# Editing a minibinder against an Armatimonadota thioredoxin

Target, thioredoxin from an Armatimonadota bacterium: MAVPKNPQSRVTAVKNISSSAKSVKKTKPAAQAKLPKLVDLGAEKCMPCKMMVPVLEELRKEYKGKLEVVFIDVWKDRDAGEKYKIRAIPTQIFYDKNGKELARHEGYIPKEDIIKIFKEKGVEL

Starting binder, 90 residues: MGEKLRRILDRAEENFPSEEMLRRMRELLEREPDRFSSDGELLIFLLSMQPYSLGPKDMYESYRKLYDAAKEIGDEEAAEVLRDFMEAVQ

In silico complex, binder last:
């Protein structure tokens, strides 16, 4: 890593160091900064995935401002399934407020169990 | 409880599109055979996930094989659940 000699090189070098320091840029891909995040990967035509819809809506209402809830349709976004390396749908991925992956669950899961998993992993909602 | 569902899984095994799906269903059934009071509810629980690698056509065929087995065994409650799941993937 050479010392940058111009503004463009310095910016690139700083980005590389930051990326390399943790390989996690914080806040960006898995979470909005400062909120824990639940990502549900599924599909509209998947019956157990459809069963998650009311669970996600209840979470959005009940934990507004305290939990970010994201749904990704892996049949419409073909890269998402490979990016997250899922084996089944629906799959829920649990992130803390810093974007660290805490846990995964495969299949339908009721709201109360989602809250319990966050608590077991140190996230009080 | 779940004796008919086990027979359904056994009859559907030949050329089932996903051995992983079938294995997971058997494991759930063995672990929690009394979780629900009806075959329909128990079957919905067994179908709580599907393999990511299977598309709608393979999932339809999976449900159809289970449906045919349910009809052969005379488990009409399971058959109704599977009809709904077949419709959902179309």
């Amino acid at each position: 890593m050479a010392v940058p000699k111009n503004p463009q090189s310095r910016v690139t070098a700083v980005k590389n160091i930051s990326s390399s320091a943790k390989s996690v840029k914080k806040t960006k891909p898995a979470a909005q900064a400062k909120l824990p995040k639940l990502v549900d990967l599924g599909a509209e035509k998947c019956m157990p995935c459809k069963m998650m819809v009311p669970v996600l809506e209840e979470l959005r209402k009940e934990y507004k401002g305290k939990l970010e809830v994201v749904f990704i349709d892996v049949w419409k976004d073909r890269d998402a399934g490979e990016k997250y390396k899922i084996r089944a749908i629906p799959t829920q991925i649990f992130y803390d407020k810093n974007g660290k992956e805490l846990a995964r669950h495969e299949g339908y899961i009721p709201k109360e169990d989602i809250i319990k998993i966050f608590k077991e992993k140190g996230v009080e909602l | 409880m779940g004796e008919k569902l086990r027979r359904i899984l056994d009859r559907a095994e030949e050329n089932f599109p996903s051995e992983e799906m079938l294995r997971r269903m058997r494991e759930l059934l063995e672990r929690e055979p009394d979780r629900f009071s009806s075959d329909g509810e128990l079957l919905i629980f067994l179908l709580s996930m599907q393999p990511y690698s299977l598309g709608p056509k393979d999932m339809y065929e999976s449900y159809r094989k289970l449906y045919d087995a349910a009809k052969e065994i005379g488990d009409e409650e399971a058959a109704e659940v599977l009809r709904d799941f077949m419709e959902a993937v179309q």

The site ran from the target's C46, M47 and M51, across V74, W75 and the I86 to I89 loop, to E106 and Y108. The binder laid a loop along it, making backbone hydrogen bonds from residues 48, 50 and 52, with helices on either side. All structures and binding effects here were computed; none were measured. Each variant was compared with the template, the best design up to that point.

## S48->I and M49->F

Binder S48 made a backbone hydrogen bond with target Y108, and binder M49 rested on target A88. With both edits, predicted affinity decreased sharply. The variant could not be placed reliably on the target, so there were no contacts to interpret, and the pair was dropped.

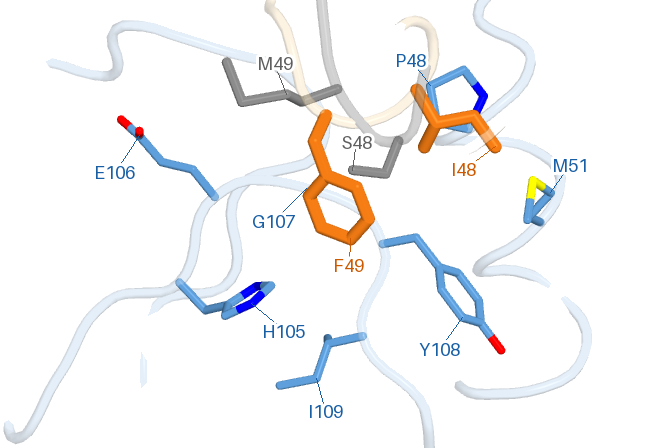
S48->I and M49->F, overlaid on the template's pose near target P48, M51 and Y108, with old side chains gray, new ones orange and target residues blue. Each close-up shows one of several predicted models, with close polar atoms joined by dashes; the text counts only contacts that most of the models share.

## M49->F

Here only the methionine against target A88 was replaced. Predicted binding improved, and this became the template. F49 lightly brushed target P48, A88, I89, P90 and G107, so a flat ring may suit this largely nonpolar patch. The result also pointed to I48 as the trouble in the previous pair.

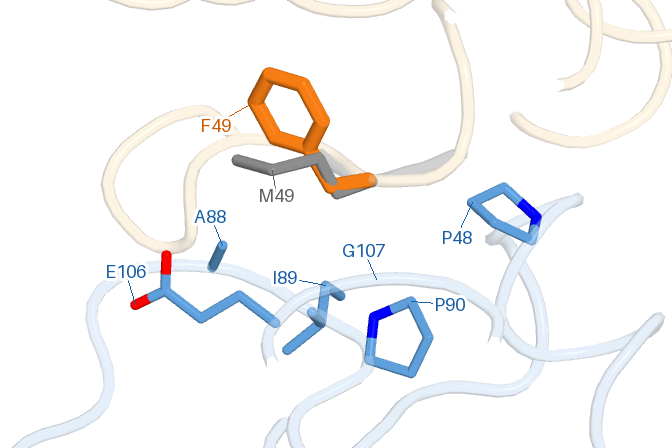
M49->F among target P48, A88, I89, P90 and G107.

## Q50->M

Binder Q50 lay against target C46 and I89 and hydrogen-bonded to I89, backbone to backbone. The computed call for methionine was a loss. M50 kept that bond and the C46 contact but no longer packed on I89, while binder M59 reached target W75. Since the two side chains are similar in length, the polar tip may have mattered.

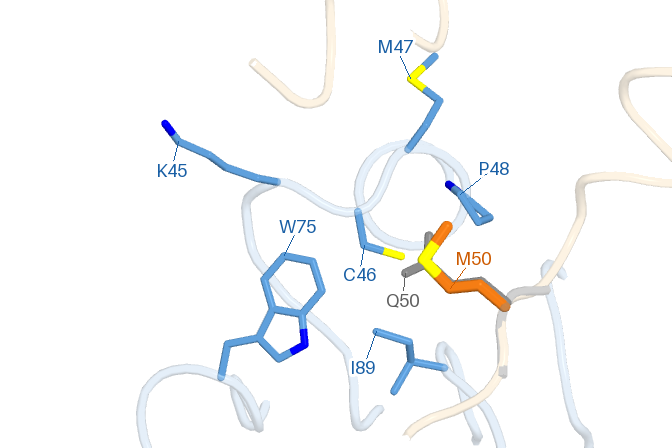
Q50->M near target C46, P48, W75 and I89.

## Q50->H

The same glutamine, against target C46 and I89, became histidine. Modelled affinity decreased. The backbone bond held, but the ring sat on target P48 instead. Binder M59 again met target W75, and the salt bridge from binder R24 to target E106 was lost. A short, rigid side chain probably fitted this spot less well.

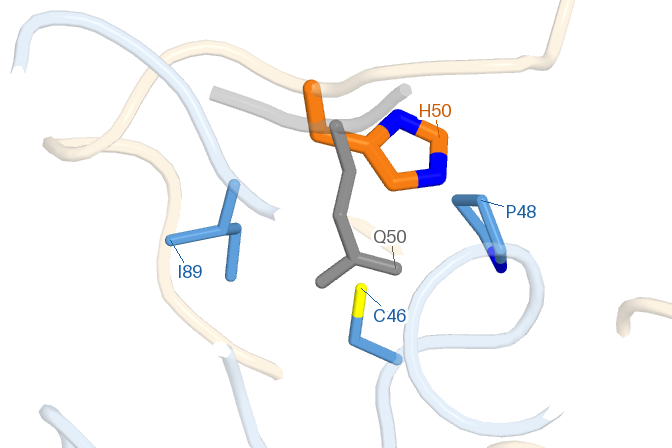
Q50->H with target C46, P48 and I89.

## F85->Y

Binder F85, in the fifth helix, packed against target M47. With tyrosine, predicted binding improved, and the edit was carried forward. Y85 covered the same methionine, so the contacts did not explain the gain. A hydroxyl may simply be more comfortable at a partly exposed edge.

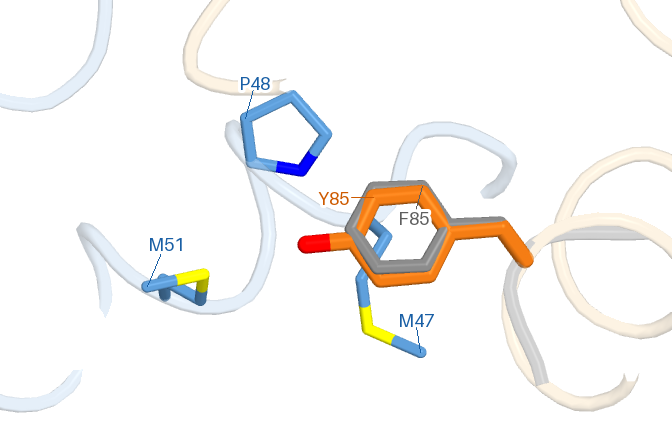
F85->Y beside target M47, P48 and M51.

## S48->N and Q50->E

Binder S48 and Q50 made the backbone bonds to target Y108 and I89, with Q50 also packing on target C46 and I89. The computed call for the pair was a gain, and both entered the template. The two bonds persisted, and E50 stayed on C46 without packing on I89. Glutamate keeps glutamine's shape and might suit the nearby target K45, but no salt bridge appeared, and neither edit could be credited separately.

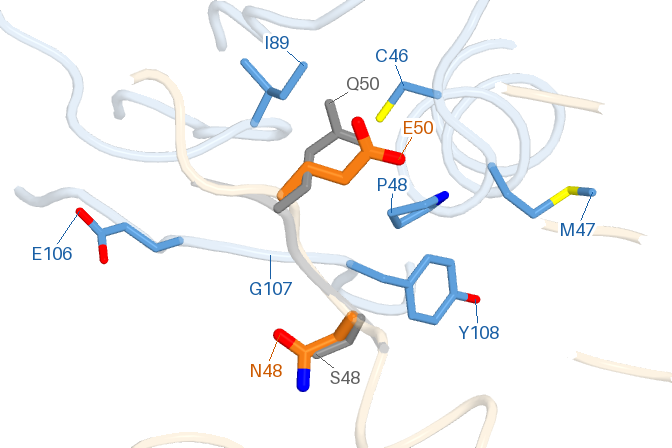
S48->N and Q50->E with target C46, I89 and Y108.

## Y52->Q

In this template, binder Y52 nestled among target V74, W75, G81, I86, R87 and A88, with a backbone bond to R87. Expected affinity fell steeply with glutamine. The binder shifted, the bond was gone, and Q52 only grazed target R87, A88 and I89. The ring had probably been anchoring the loop in this pocket.

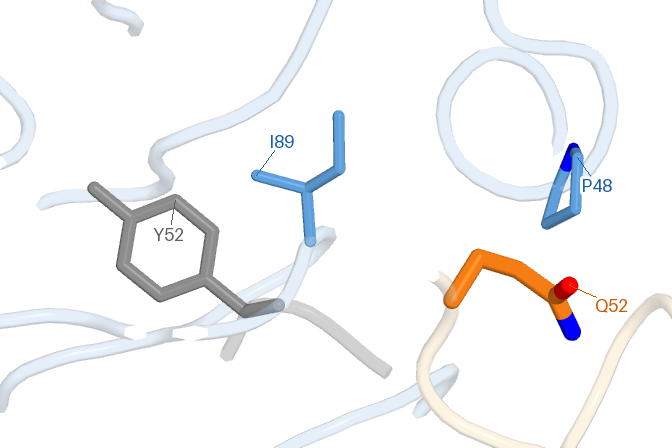
Y52->Q with target P48 and I89, the old binder overlaid on the new pose.

## S53->G

Binder S53 made only glancing contact with target R87. Predicted binding remained comparable with glycine, and the template was kept. G53 had no lasting contact with the target, suggesting that the serine side chain contributed little.

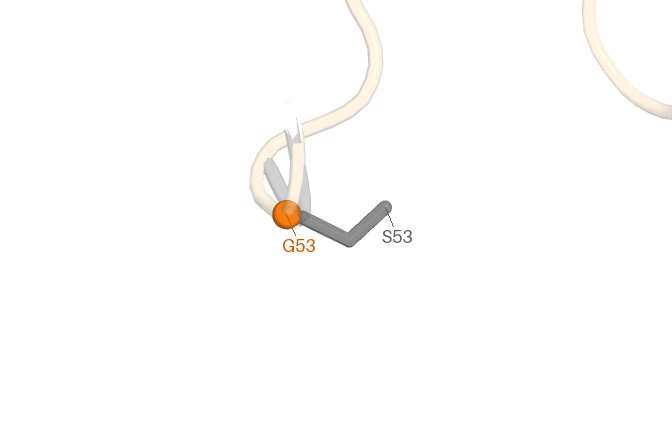
S53->G, with no target residue near enough to draw.

## N48->S and Y52->A

Binder N48 held the backbone bond to target Y108, while binder Y52 filled the pocket between target V74 and I86. The computed call was a large loss. Both positions kept their backbone bonds, but A52 reached only target I86, R87 and A88. New contacts, binder E50 on target P48 and binder P56 on target W75, evidently did not compensate.

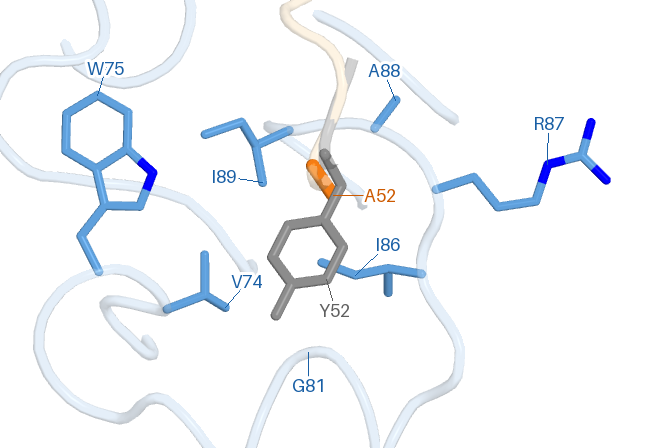
Y52->A, from the double variant, with target V74, W75, G81, I86 and R87.

## Y52->A

The tyrosine spanning that pocket was next replaced on its own. Predicted affinity decreased. A52 again lost target V74, W75 and G81, as expected of a methyl group too short to reach them, and binder P56 met W75. The drop was milder than with N48->S included, which suggested that asparagine helped at 48, at least in this background.

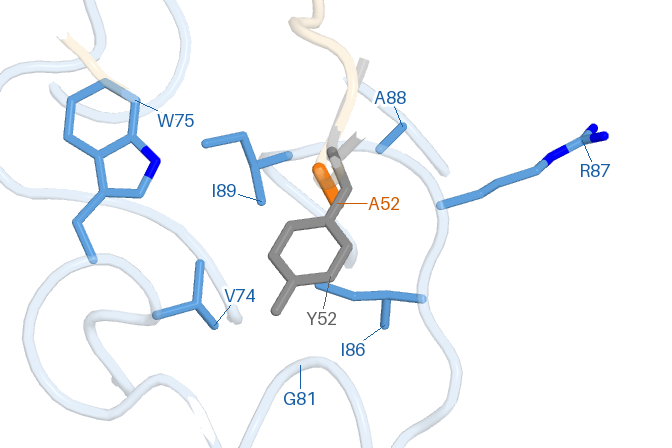
Y52->A with target V74, W75, G81, I86 and R87.

## F49->V

Binder F49 by now sat firmly on target A88. With valine, modelled binding deteriorated badly. V49 contacted target E106 and G107 instead, and binder Y52 lost target W75, although binder E50 and P56 picked up target P48 and W75, respectively. A short, branched side chain probably could not cover the patch as methionine or phenylalanine had.

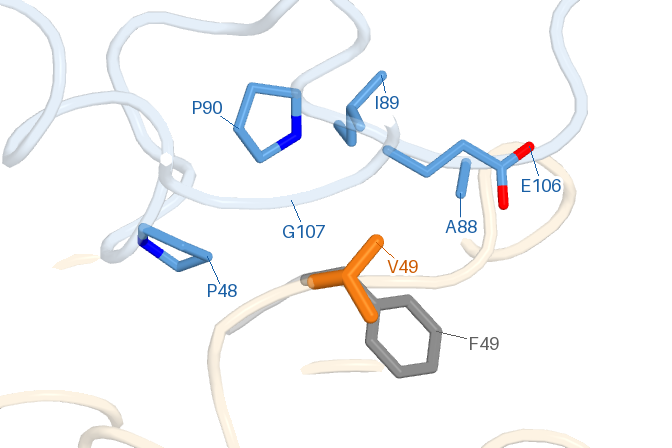
F49->V among target A88, P90, E106 and G107.

## E27->R

Binder E27, in the second helix, had no persistent contact with the target. The computed call for arginine was no change, and the edit was not adopted. R27 made no such contact either, so the charge reversal was presumably too remote to matter.

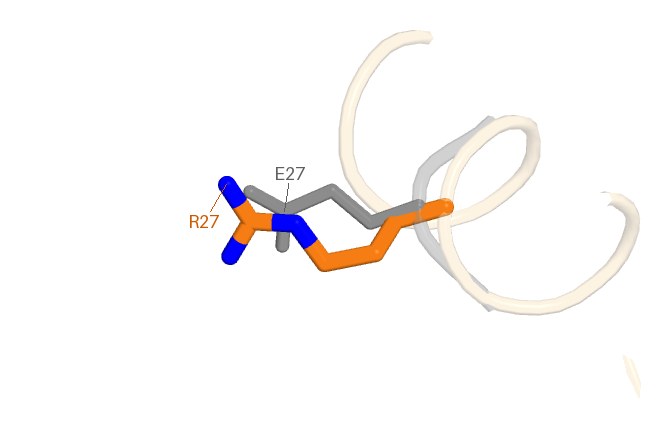
E27->R, with no target residue near enough to draw.

## I44->L and E50->R

Binder I44 packed on target M51, and binder E50 lay on target C46 with its backbone bonded to target I89. Predicted affinity decreased greatly. The binder moved, L44 lost its target contact, and R50 spread across target C46, W75 and I89, keeping the bond. Binder Y85 gained target P48, while binder Y52 lost target W75. Either the reshaped side chain at 44 or the long cation at 50 could have been responsible.

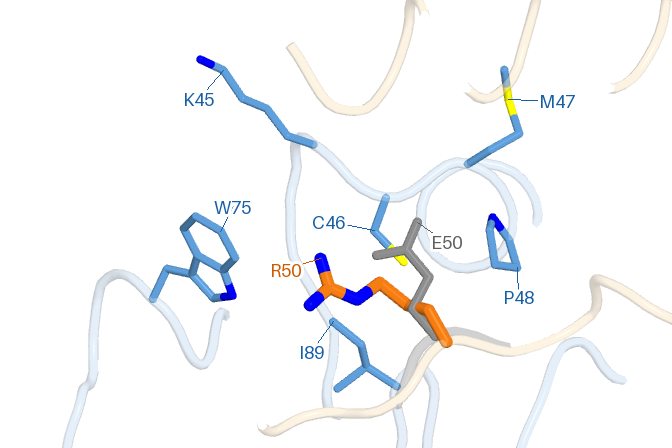
E50->R, from the double variant, near target K45, C46, W75 and I89.

## E50->V

The glutamate on target C46 became valine. Expected binding deteriorated severely. V50 kept only the backbone bond to target I89. Binder F49 came off target A88 and binder Y52 off target W75, which binder P56 and M59 now touched. A short side chain branching beside the backbone may have both missed C46 and disturbed its neighbours.

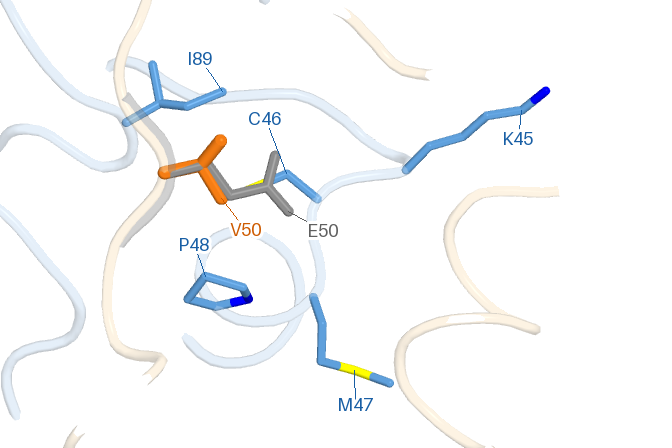
E50->V near target K45, C46, P48 and I89.

## P51->V

Binder P51 only skimmed target R87 and A88. The computed call for valine was a heavy loss, and no dependable pose emerged. Proline restricts the backbone, so its role may have been to hold residues 50 and 52 in position for their hydrogen bonds.

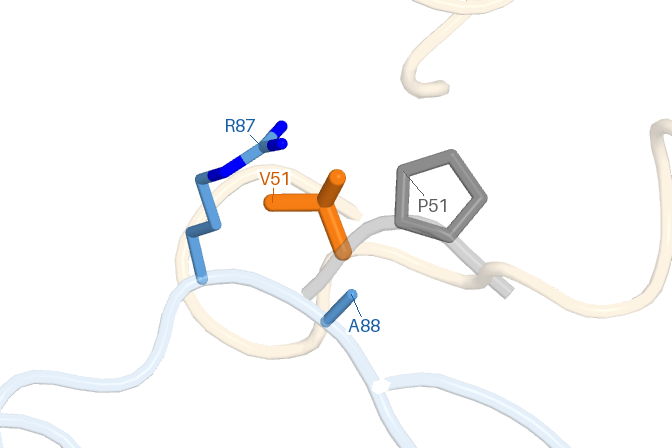
P51->V beside target R87 and A88.

## Y52->W

The tyrosine in the pocket lined by target V74, W75 and I86 became tryptophan. Predicted affinity decreased. W52 kept the backbone bond to target R87 and most of the packing, losing target A88. The larger ring may have fitted less snugly, or the hydroxyl may have been missed.

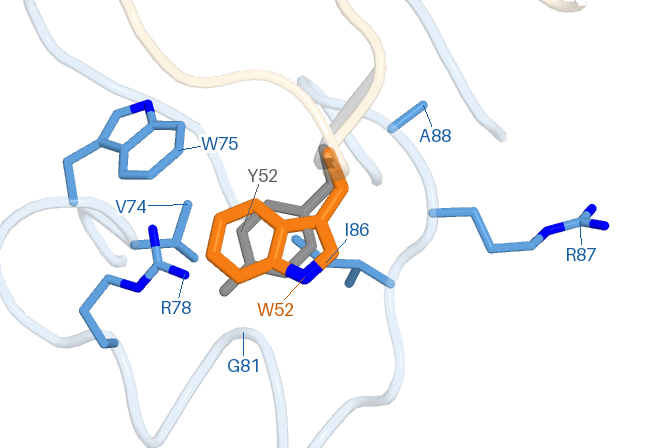
Y52->W among target V74, W75, R78, G81, I86, R87 and A88.

## L54->M

Binder L54 just brushed target W75. With methionine, modelled binding deteriorated. M54 made no consistent target contact. So light a touch hardly explained the loss, and leucine may also have been supporting the binder's own loop.

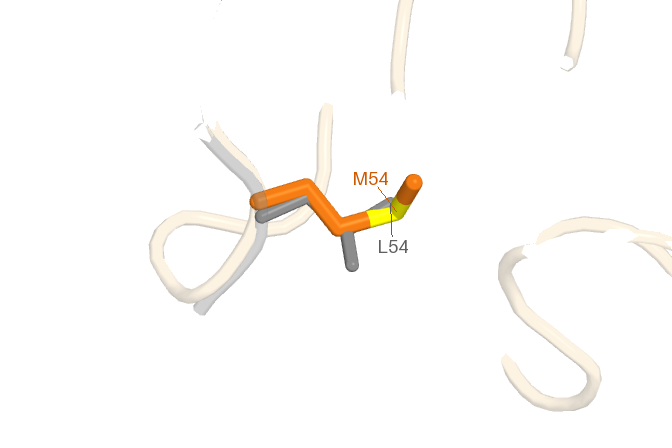
L54->M, with no target residue near enough to draw.

## L54->Q

The same leucine, at the edge of target W75, became glutamine. The computed call was a large loss. Q54 stayed clear of the target, binder I44 left target M51, and binder Y52 left target W75. Binder N48 gained packing on target G107 and Y108 and a hydrogen bond to the Y108 backbone. Such distant changes fitted a structural role for leucine, which a polar residue would fill even less well than methionine.

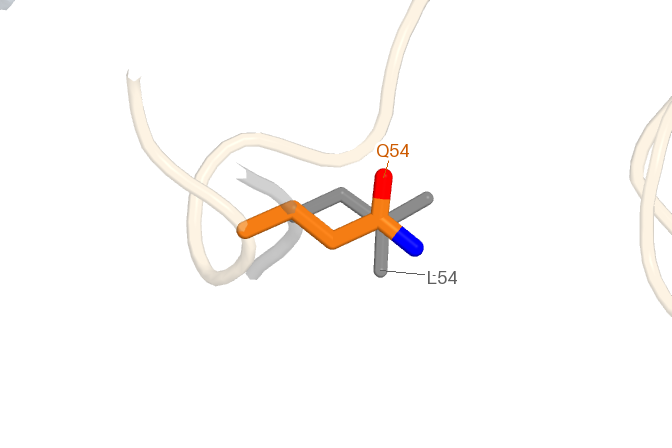
L54->Q, with no target residue near enough to draw.

## The best design and what the target wants

The best design carried S48->N, M49->F, Q50->E and F85->Y: MGEKLRRILDRAEENFPSEEMLRRMRELLEREPDRFSSDGELLIFLLNFEPYSLGPKDMYESYRKLYDAAKEIGDEEAAEVLRDYMEAVQ

Its interface was modelled with confidence, and its predicted binding was far better than the starting binder's.

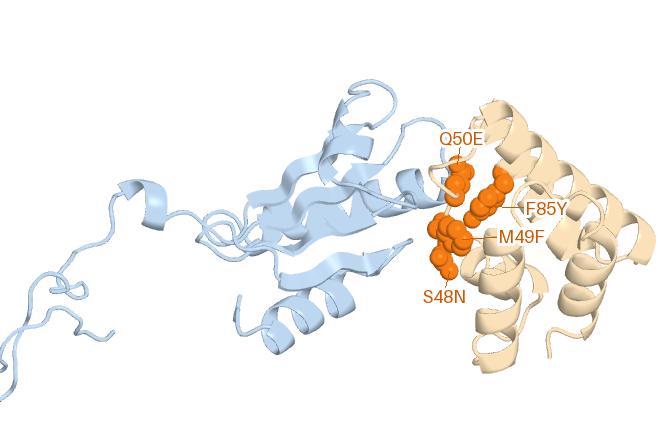
The whole complex, with the target pale blue, the binder pale orange and side chains that differ from the start as orange spheres.

The predictions favored a well-supported binder loop, with backbone bonds from 48, 50 and 52 to target Y108, I89 and R87. Along it, they preferred a small polar residue at 48, probably asparagine, and phenylalanine at 49 over target A88. Position 50 did best with a slender, polar side chain on target C46, either glutamine or, alongside N48, glutamate. Tyrosine at 52 suited the pocket by target V74, W75 and I86 better than any replacement tried. Binder P51 and L54 mattered despite scant contact, whereas 27 and 53 tolerated the edits made there.

Outside the loop, the predictions favored tyrosine at 85 over target M47. The best design also had binder A88 on that methionine, binder I44 on target M51, a salt bridge from binder R24 to target E106, and a backbone hydrogen bond from binder Q90 to target K45, none tested by a single edit.

The predictions argued against beta-branched residues at 49, 50 and 51, and probably 48, as well as methionine or histidine at 50, a polar residue at 54, and the pairing of L44 with R50. Backbone bonds alone were not enough, since several variants kept them and still lost predicted affinity.